# Nanobody recognition of a Dabb family protein

The target is a Dabb family protein from Actinomycetes: MFRHVVMFKLVETTTAVQKEALLAGLSRLPGQINQIRSFSVGLDARLAEGNFDVVVMVDFDTADDYVDYAAHPAHREFVTNCVLPVLATRSAVQYAFDR

The starting nanobody, numbered sequentially rather than by an antibody scheme, is: QVQLQESGGGLVQAGGSLTLSCAVSGLPPNIIVLGWFRQAPGKEREFVAAILRLGSGTYYTDSVKGRFTISRDNAKNTVFLQMNSLKPEDTAVYYCAAAKTLTIRKDSLLIDADYWGQGTQVTVSS

All structures and binding effects here are computed predictions that await experimental testing.

## Design 1: L102Y + T103L

In the binder's CDR3, Leu102 forms a backbone hydrogen bond with target Val41, while Thr103 hydrogen-bonds to target Ser40. The double substitution is predicted to reduce affinity sharply.

Tyr102 keeps the backbone pairing, but Leu103 loses the bond to Ser40, and binder Ile32 and Leu52 lose contacts with the target's helical face. The larger side chains may shift how the nanobody sits.

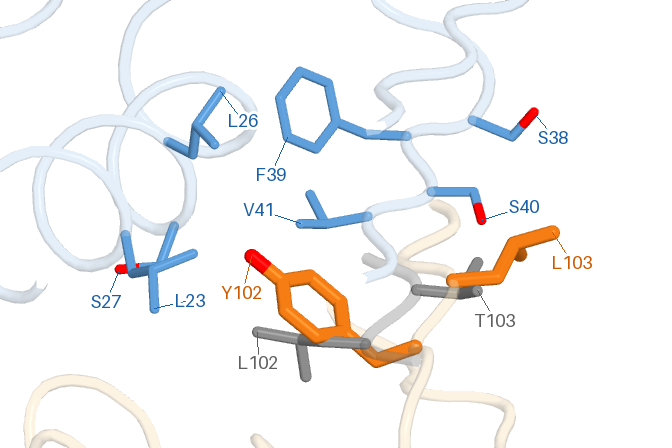
L102Y + T103L near target Ser40 and Val41, with old side chains gray, new ones orange and target residues blue. These views use one predicted model apiece and draw its polar contacts as dashes; only those that persist from model to model count as bonds in the text.

## Design 2: N30I + L52H

Binder Asn30 rests against target Leu43 and Ala45, and binder Leu52 against target Glu20 and Ala24. The predicted effect of this pair on binding is strongly unfavorable.

No reliable bound structure emerges, so contacts cannot explain the loss.

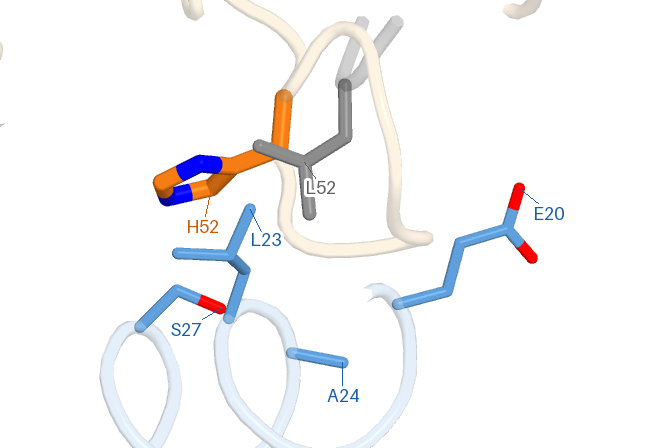
L52H beside target Glu20, Leu23, Ala24 and Ser27.

## Design 3: G55A + G57V

In CDR2, the backbone of Gly55 hydrogen-bonds to target Glu20, while Gly57 has no stable partner. Versus the baseline, this design is predicted to bind better, and both mutations are carried forward.

Ala55 now packs against Glu20, and Val57 takes over from binder Leu52 on target Ala24. Binder Pro29 and Leu54 gain contacts with target Arg46 and Leu23, respectively. Small nonpolar groups probably cover the helical face better than glycine and may also restrain the loop.

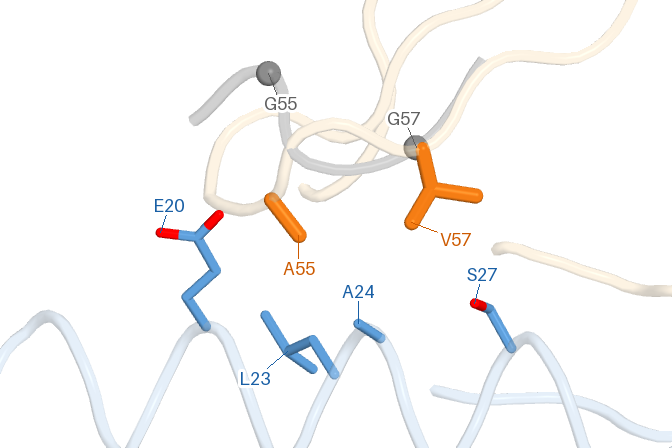
G55A + G57V near target Glu20 and Ala24, with the old binder laid onto the new pose.

## Design 4: N30H + K106L

Binder Asn30 touches target Leu43 and Ala45, and Lys106 pairs its backbone with that of target Arg37. The variant looks like a much worse binder than the baseline in the prediction.

His30 retains its neighbors, but Leu106 loses the backbone bond and only grazes Arg37. This suggests that the end of CDR3 loosens from the target strand, though His30 may share the cost.

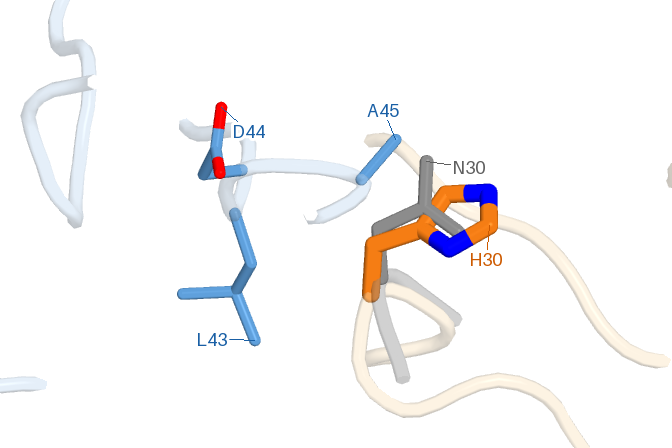
N30H beside target Leu43, Asp44 and Ala45.

## Design 5: P29G + I104V

Binder Pro29 lies against target Arg46. Binder Ile104 touches target Ser27 and Pro30 and pairs with the backbone of target Phe39. The substitutions reduce predicted affinity.

Gly29 leaves Arg46, and the shorter Val104 loses Ser27 while keeping its other partners. Both mutations remove nonpolar surface, which plausibly weakens packing.

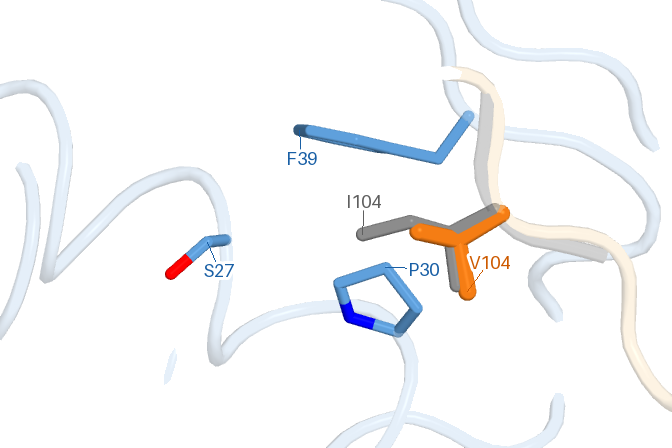
I104V beside target Ser27, Pro30 and Phe39.

## Design 6: N30R + S56R + T101A

Binder Asn30 sits on target Leu43 and Ala45. Ser56 only brushes target Glu20, as Thr101 does target Ser40 and Val41. When the three mutations are evaluated for binding, the computed verdict is strongly unfavorable.

The binder cannot be placed with confidence. An arginine near Glu20 could in principle form a salt bridge, but nothing here supports one.

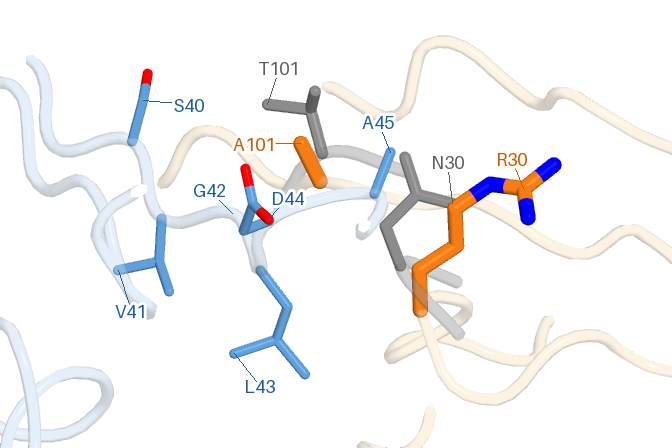
N30R + T101A along target Ser40 through Ala45.

## Design 7: P29K + A55F

Binder Pro29 contacts target Arg46, and binder Ala55 contacts target Glu20. Versus the baseline, the pair is expected to bind far worse.

Lys29 gives up Arg46, perhaps because both are positively charged. Phe55 reaches target Ala24 as well as Glu20, but binder Leu54 loses target Leu23. The ring may gain its extra surface by displacing its own loop.

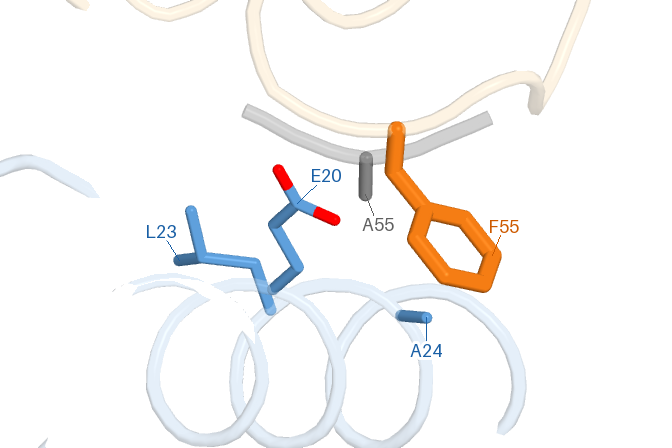
A55F beside target Glu20, Leu23 and Ala24.

## Design 8: N30S + I104K

Binder Asn30 meets target Leu43 and Ala45, while Ile104 engages target Ser27, Pro30 and Phe39. As modelled, the variant looks like a far weaker binder than the baseline.

Its bound arrangement is unresolved. Placing a charge beside the nonpolar ring of Pro30 could be costly, but that effect cannot be separated from N30S.

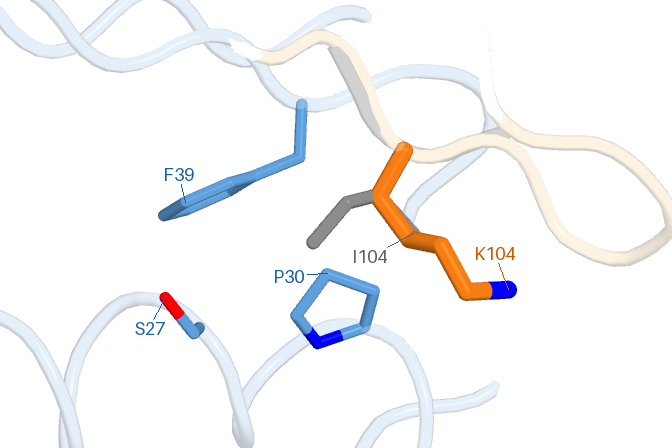
I104K beside target Ser27, Pro30 and Phe39.

## Design 9: L54Q + Y59N

In CDR2, Leu54 packs against target Leu23, and Tyr59 lightly contacts target Ser27. These substitutions lower the computed affinity.

Gln54 exchanges the Leu23 contact for a hydrogen bond to target Lys19, and Asn59 finds no lasting partner. A polar bond that competes with water probably does not repay the lost packing between leucines.

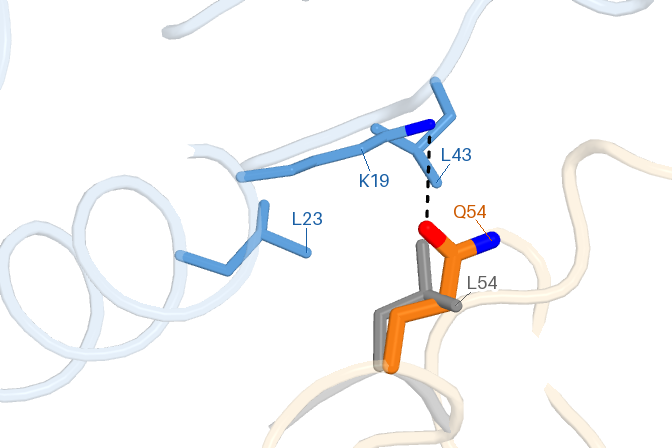
L54Q with target Lys19, Leu23 and Leu43.

## Design 10: V33I + R105Y + I111L

Binder Arg105 rests on target Ser38, whereas binder Val33 and Ile111 make no persistent target contact. The predicted effect on binding is favorable, and all three mutations enter the baseline.

Tyr105 keeps Ser38 and adds packing and a hydrogen bond with target Arg37, where a neutral ring plausibly suits better than another positive charge. Binder Leu102 now packs against target Val41 and replaces Ile104 on target Ser27. Ile33 and Leu111 stay off the interface, so any contribution from them is presumably indirect.

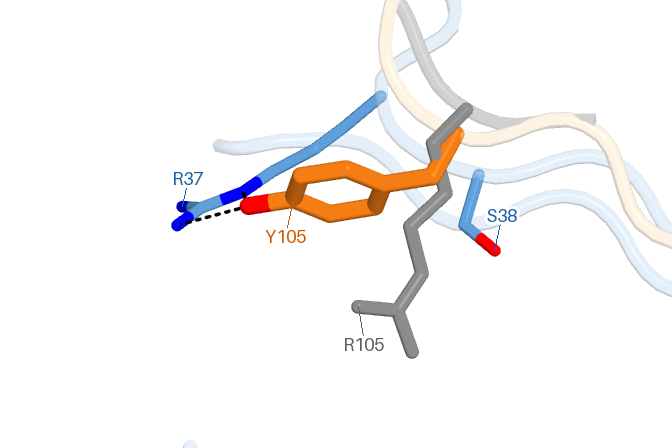
R105Y beside target Arg37 and Ser38.

## Design 11: P29G + Y59N

Binder Pro29 leans on target Arg46, and Tyr59 skims target Ser27. Versus the baseline, this combination is predicted to bind much worse.

Gly29 again loses Arg46, and Asn59 disengages from the target. Both mutations have appeared in other weakened designs, but never alone, so the loss of either ring could be responsible.

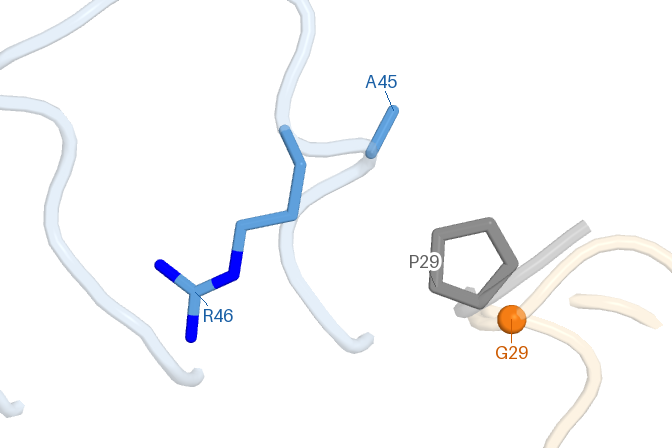
P29G beside target Ala45 and Arg46.

## Design 12: I32L + V57S + Y105R

Binder Ile32 touches target Val41 and Leu43, Val57 covers target Ala24, and Tyr105 engages target Arg37 and Ser38. In the prediction, the variant looks like a worse binder than the baseline.

Leu32 adds target Leu23, Ser57 trades Ala24 for a hydrogen bond to target Ser27, and Arg105 scarcely reaches the tyrosine's partners. Lost packing at positions 57 and 105 likely outweighs the gains.

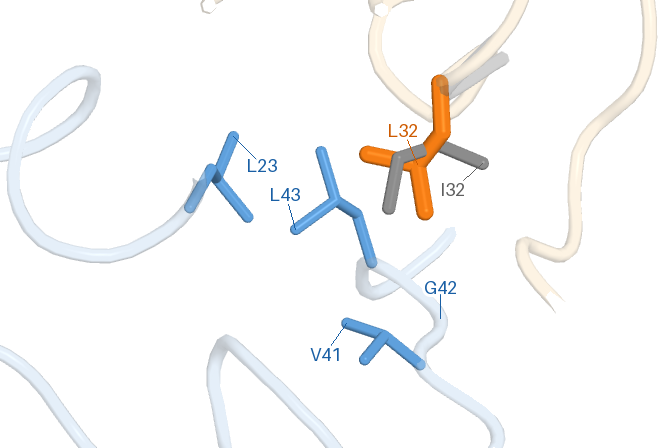
I32L among target Leu23, Val41, Gly42 and Leu43.

## Design 13: L52N + S56T + Y105F

Binder Leu52 has marginal contact with target Leu23 and Ser27, as Ser56 has with target Glu20. Tyr105 lies over target Arg37 and Ser38, hydrogen-bonding to the former. The triple substitution greatly reduces predicted affinity.

Without a dependable complex, the cause remains open. A polar group at position 52 and removal of the tyrosine hydroxyl are both candidates.

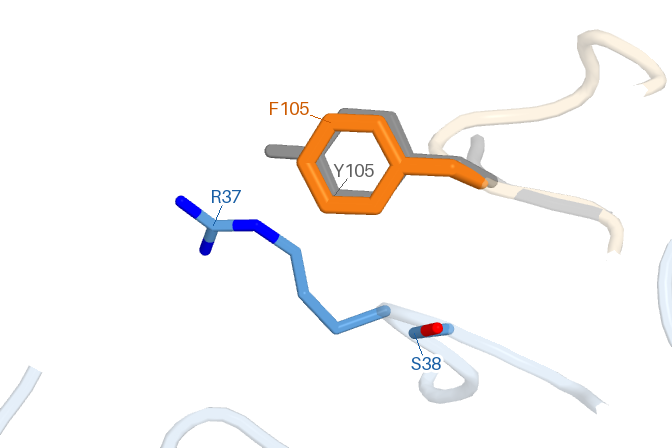
Y105F beside target Arg37 and Ser38.

## Design 14: S56P + T103W + D107G

Binder Thr103 hydrogen-bonds to target Ser40. Ser56 grazes target Glu20, and Asp107 grazes target Pro30 and Gly31. The computed verdict on binding is favorable, and this design becomes the baseline.

Pro56 settles against Glu20, Trp103 bonds to target Ser38 instead of Ser40, and Gly107 has no regular contact. Proline may stiffen CDR2 while the indole preserves a polar link to the strand, though their shares are unknown.

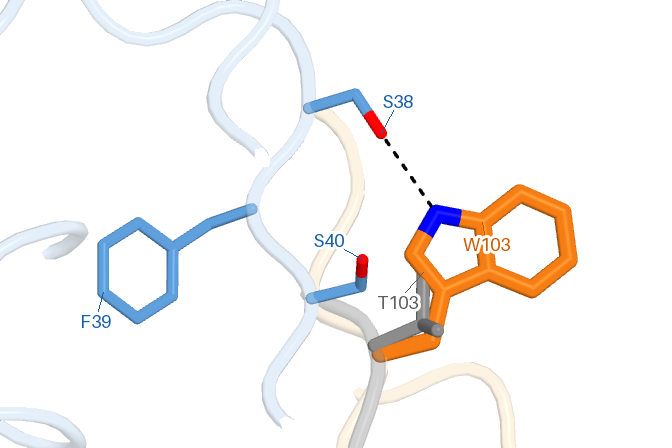
T103W beside target Ser38, Phe39 and Ser40.

## Design 15: L52I + K106L

Binder Leu52 now packs against target Leu23. Lys106 touches target Arg37 and pairs with its backbone, bringing like charges close together. Versus the baseline, the design is expected to bind worse.

Leu106 removes the charge and keeps the contacts, but Ile52 largely withdraws from Leu23. Branching nearer the backbone may fit position 52 poorly, and any relief of repulsion fails to compensate.

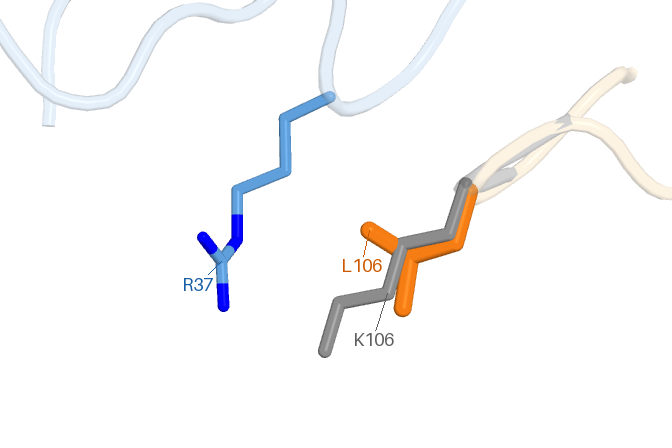
K106L beside target Arg37.

## Design 16: P29W + I32W + I104V

Binder Pro29 contacts target Arg46, Ile32 contacts target Val41 and Leu43, and Ile104 engages target Pro30 and Phe39. The modelled variant looks like a far poorer binder than the baseline.

Trp29 adds target Leu43 and Asp44, hydrogen-bonding to the latter's backbone. Trp32 adds target Leu23, and Val104 keeps its partners, while binder Ala55 leaves target Glu20. These contacts do not explain so large a loss, although two indoles may crowd CDR1.

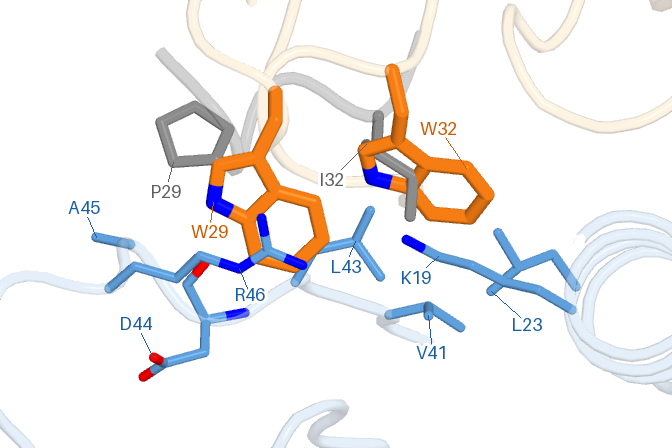
P29W + I32W near target Leu23, Val41, Leu43, Asp44 and Arg46.

## Design 17: P29Y + P56Y + I104Q

Binder Pro29 and Pro56 rest on target Arg46 and Glu20, respectively, and Ile104 meets target Pro30 and Phe39. Together, the substitutions are about neutral for predicted affinity, and the baseline stands.

Tyr29 retains Arg46, whereas Tyr56 hardly reaches Glu20. Gln104 preserves the existing contacts and hydrogen-bonds to the backbone of target Ser27. Gains and losses may cancel.

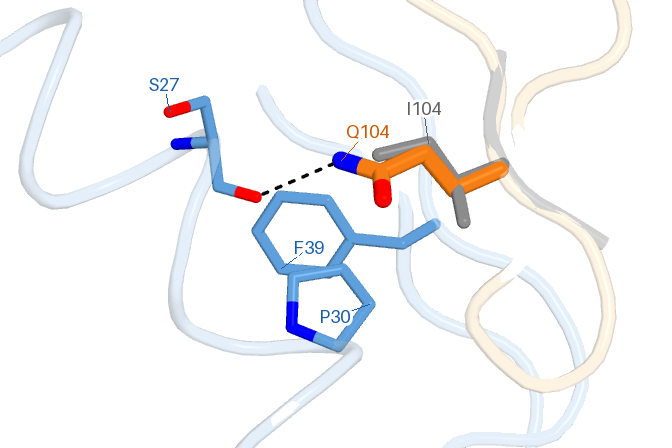
I104Q beside target Ser27, Pro30 and Phe39.

## Design 18: A55Y + L102A

Binder Ala55 fits against target Glu20 and Ala24. Leu102 packs against target Ser27 and Val41 and pairs with the latter's backbone. The predicted effect on binding is strongly unfavorable.

No trustworthy binding geometry results. Tyrosine may crowd the helical face, as suspected for Phe55, while alanine removes a side chain that bridges helix and strand.

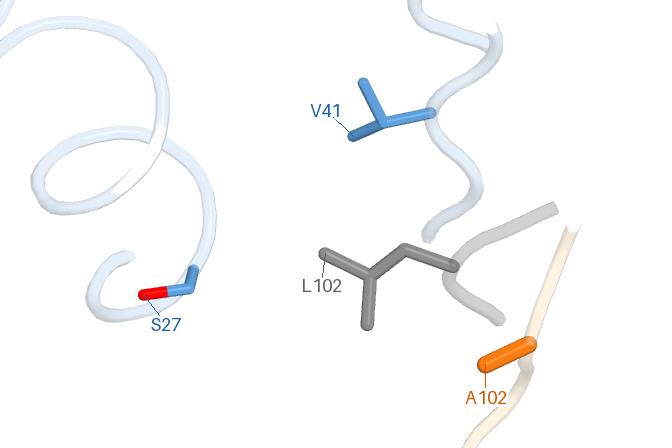
L102A near target Ser27 and Val41, with the variant laid onto the earlier design's pose.

## The resulting nanobody

Design 14 is the best overall, carrying V33I + G55A + S56P + G57V + T103W + R105Y + D107G + I111L. It is predicted to bind far better than the starting nanobody, with a confidently modelled interface.

Its sequence is: QVQLQESGGGLVQAGGSLTLSCAVSGLPPNIIILGWFRQAPGKEREFVAAILRLAPVTYYTDSVKGRFTISRDNAKNTVFLQMNSLKPEDTAVYYCAAAKTLWIYKGSLLLDADYWGQGTQVTVSS

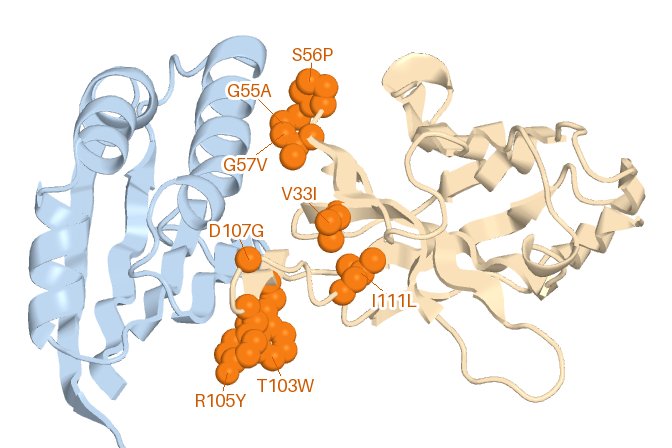
The whole final complex, with the target pale blue, the binder pale orange and side chains that differ from the start as orange spheres.

## What the target asks of a binder

Because every mutation is tested alongside others, preferences at single positions are inferences.

The predictions favor a CDR3 that runs along the target strand, with the backbones of binder Leu102, Ile104 and Lys106 bonded to target Val41, Phe39 and Arg37. Leucine suits position 102, and aromatic residues able to hydrogen-bond suit 103 and 105. Position 104 appears to need an uncharged side chain against target Pro30, with glutamine tolerated as well as isoleucine.

On the helical face, they favor a nonpolar CDR2, with Leu52 and Leu54 against target Leu23 and compact Ala55, Pro56 and Val57 over target Glu20 and Ala24. In CDR1, they favor keeping Asn30 and Ile32 around target Leu43, with proline or possibly tyrosine at 29 against target Arg46.

They disfavor replacing binder Asn30 or Lys106, placing glycine or lysine at 29, large rings at 32 or 55, polar residues at 52, 54 or 57, and positive charge at 104 or 105. Extra contacts alone are a poor guide, since several designs gain them while losing predicted affinity.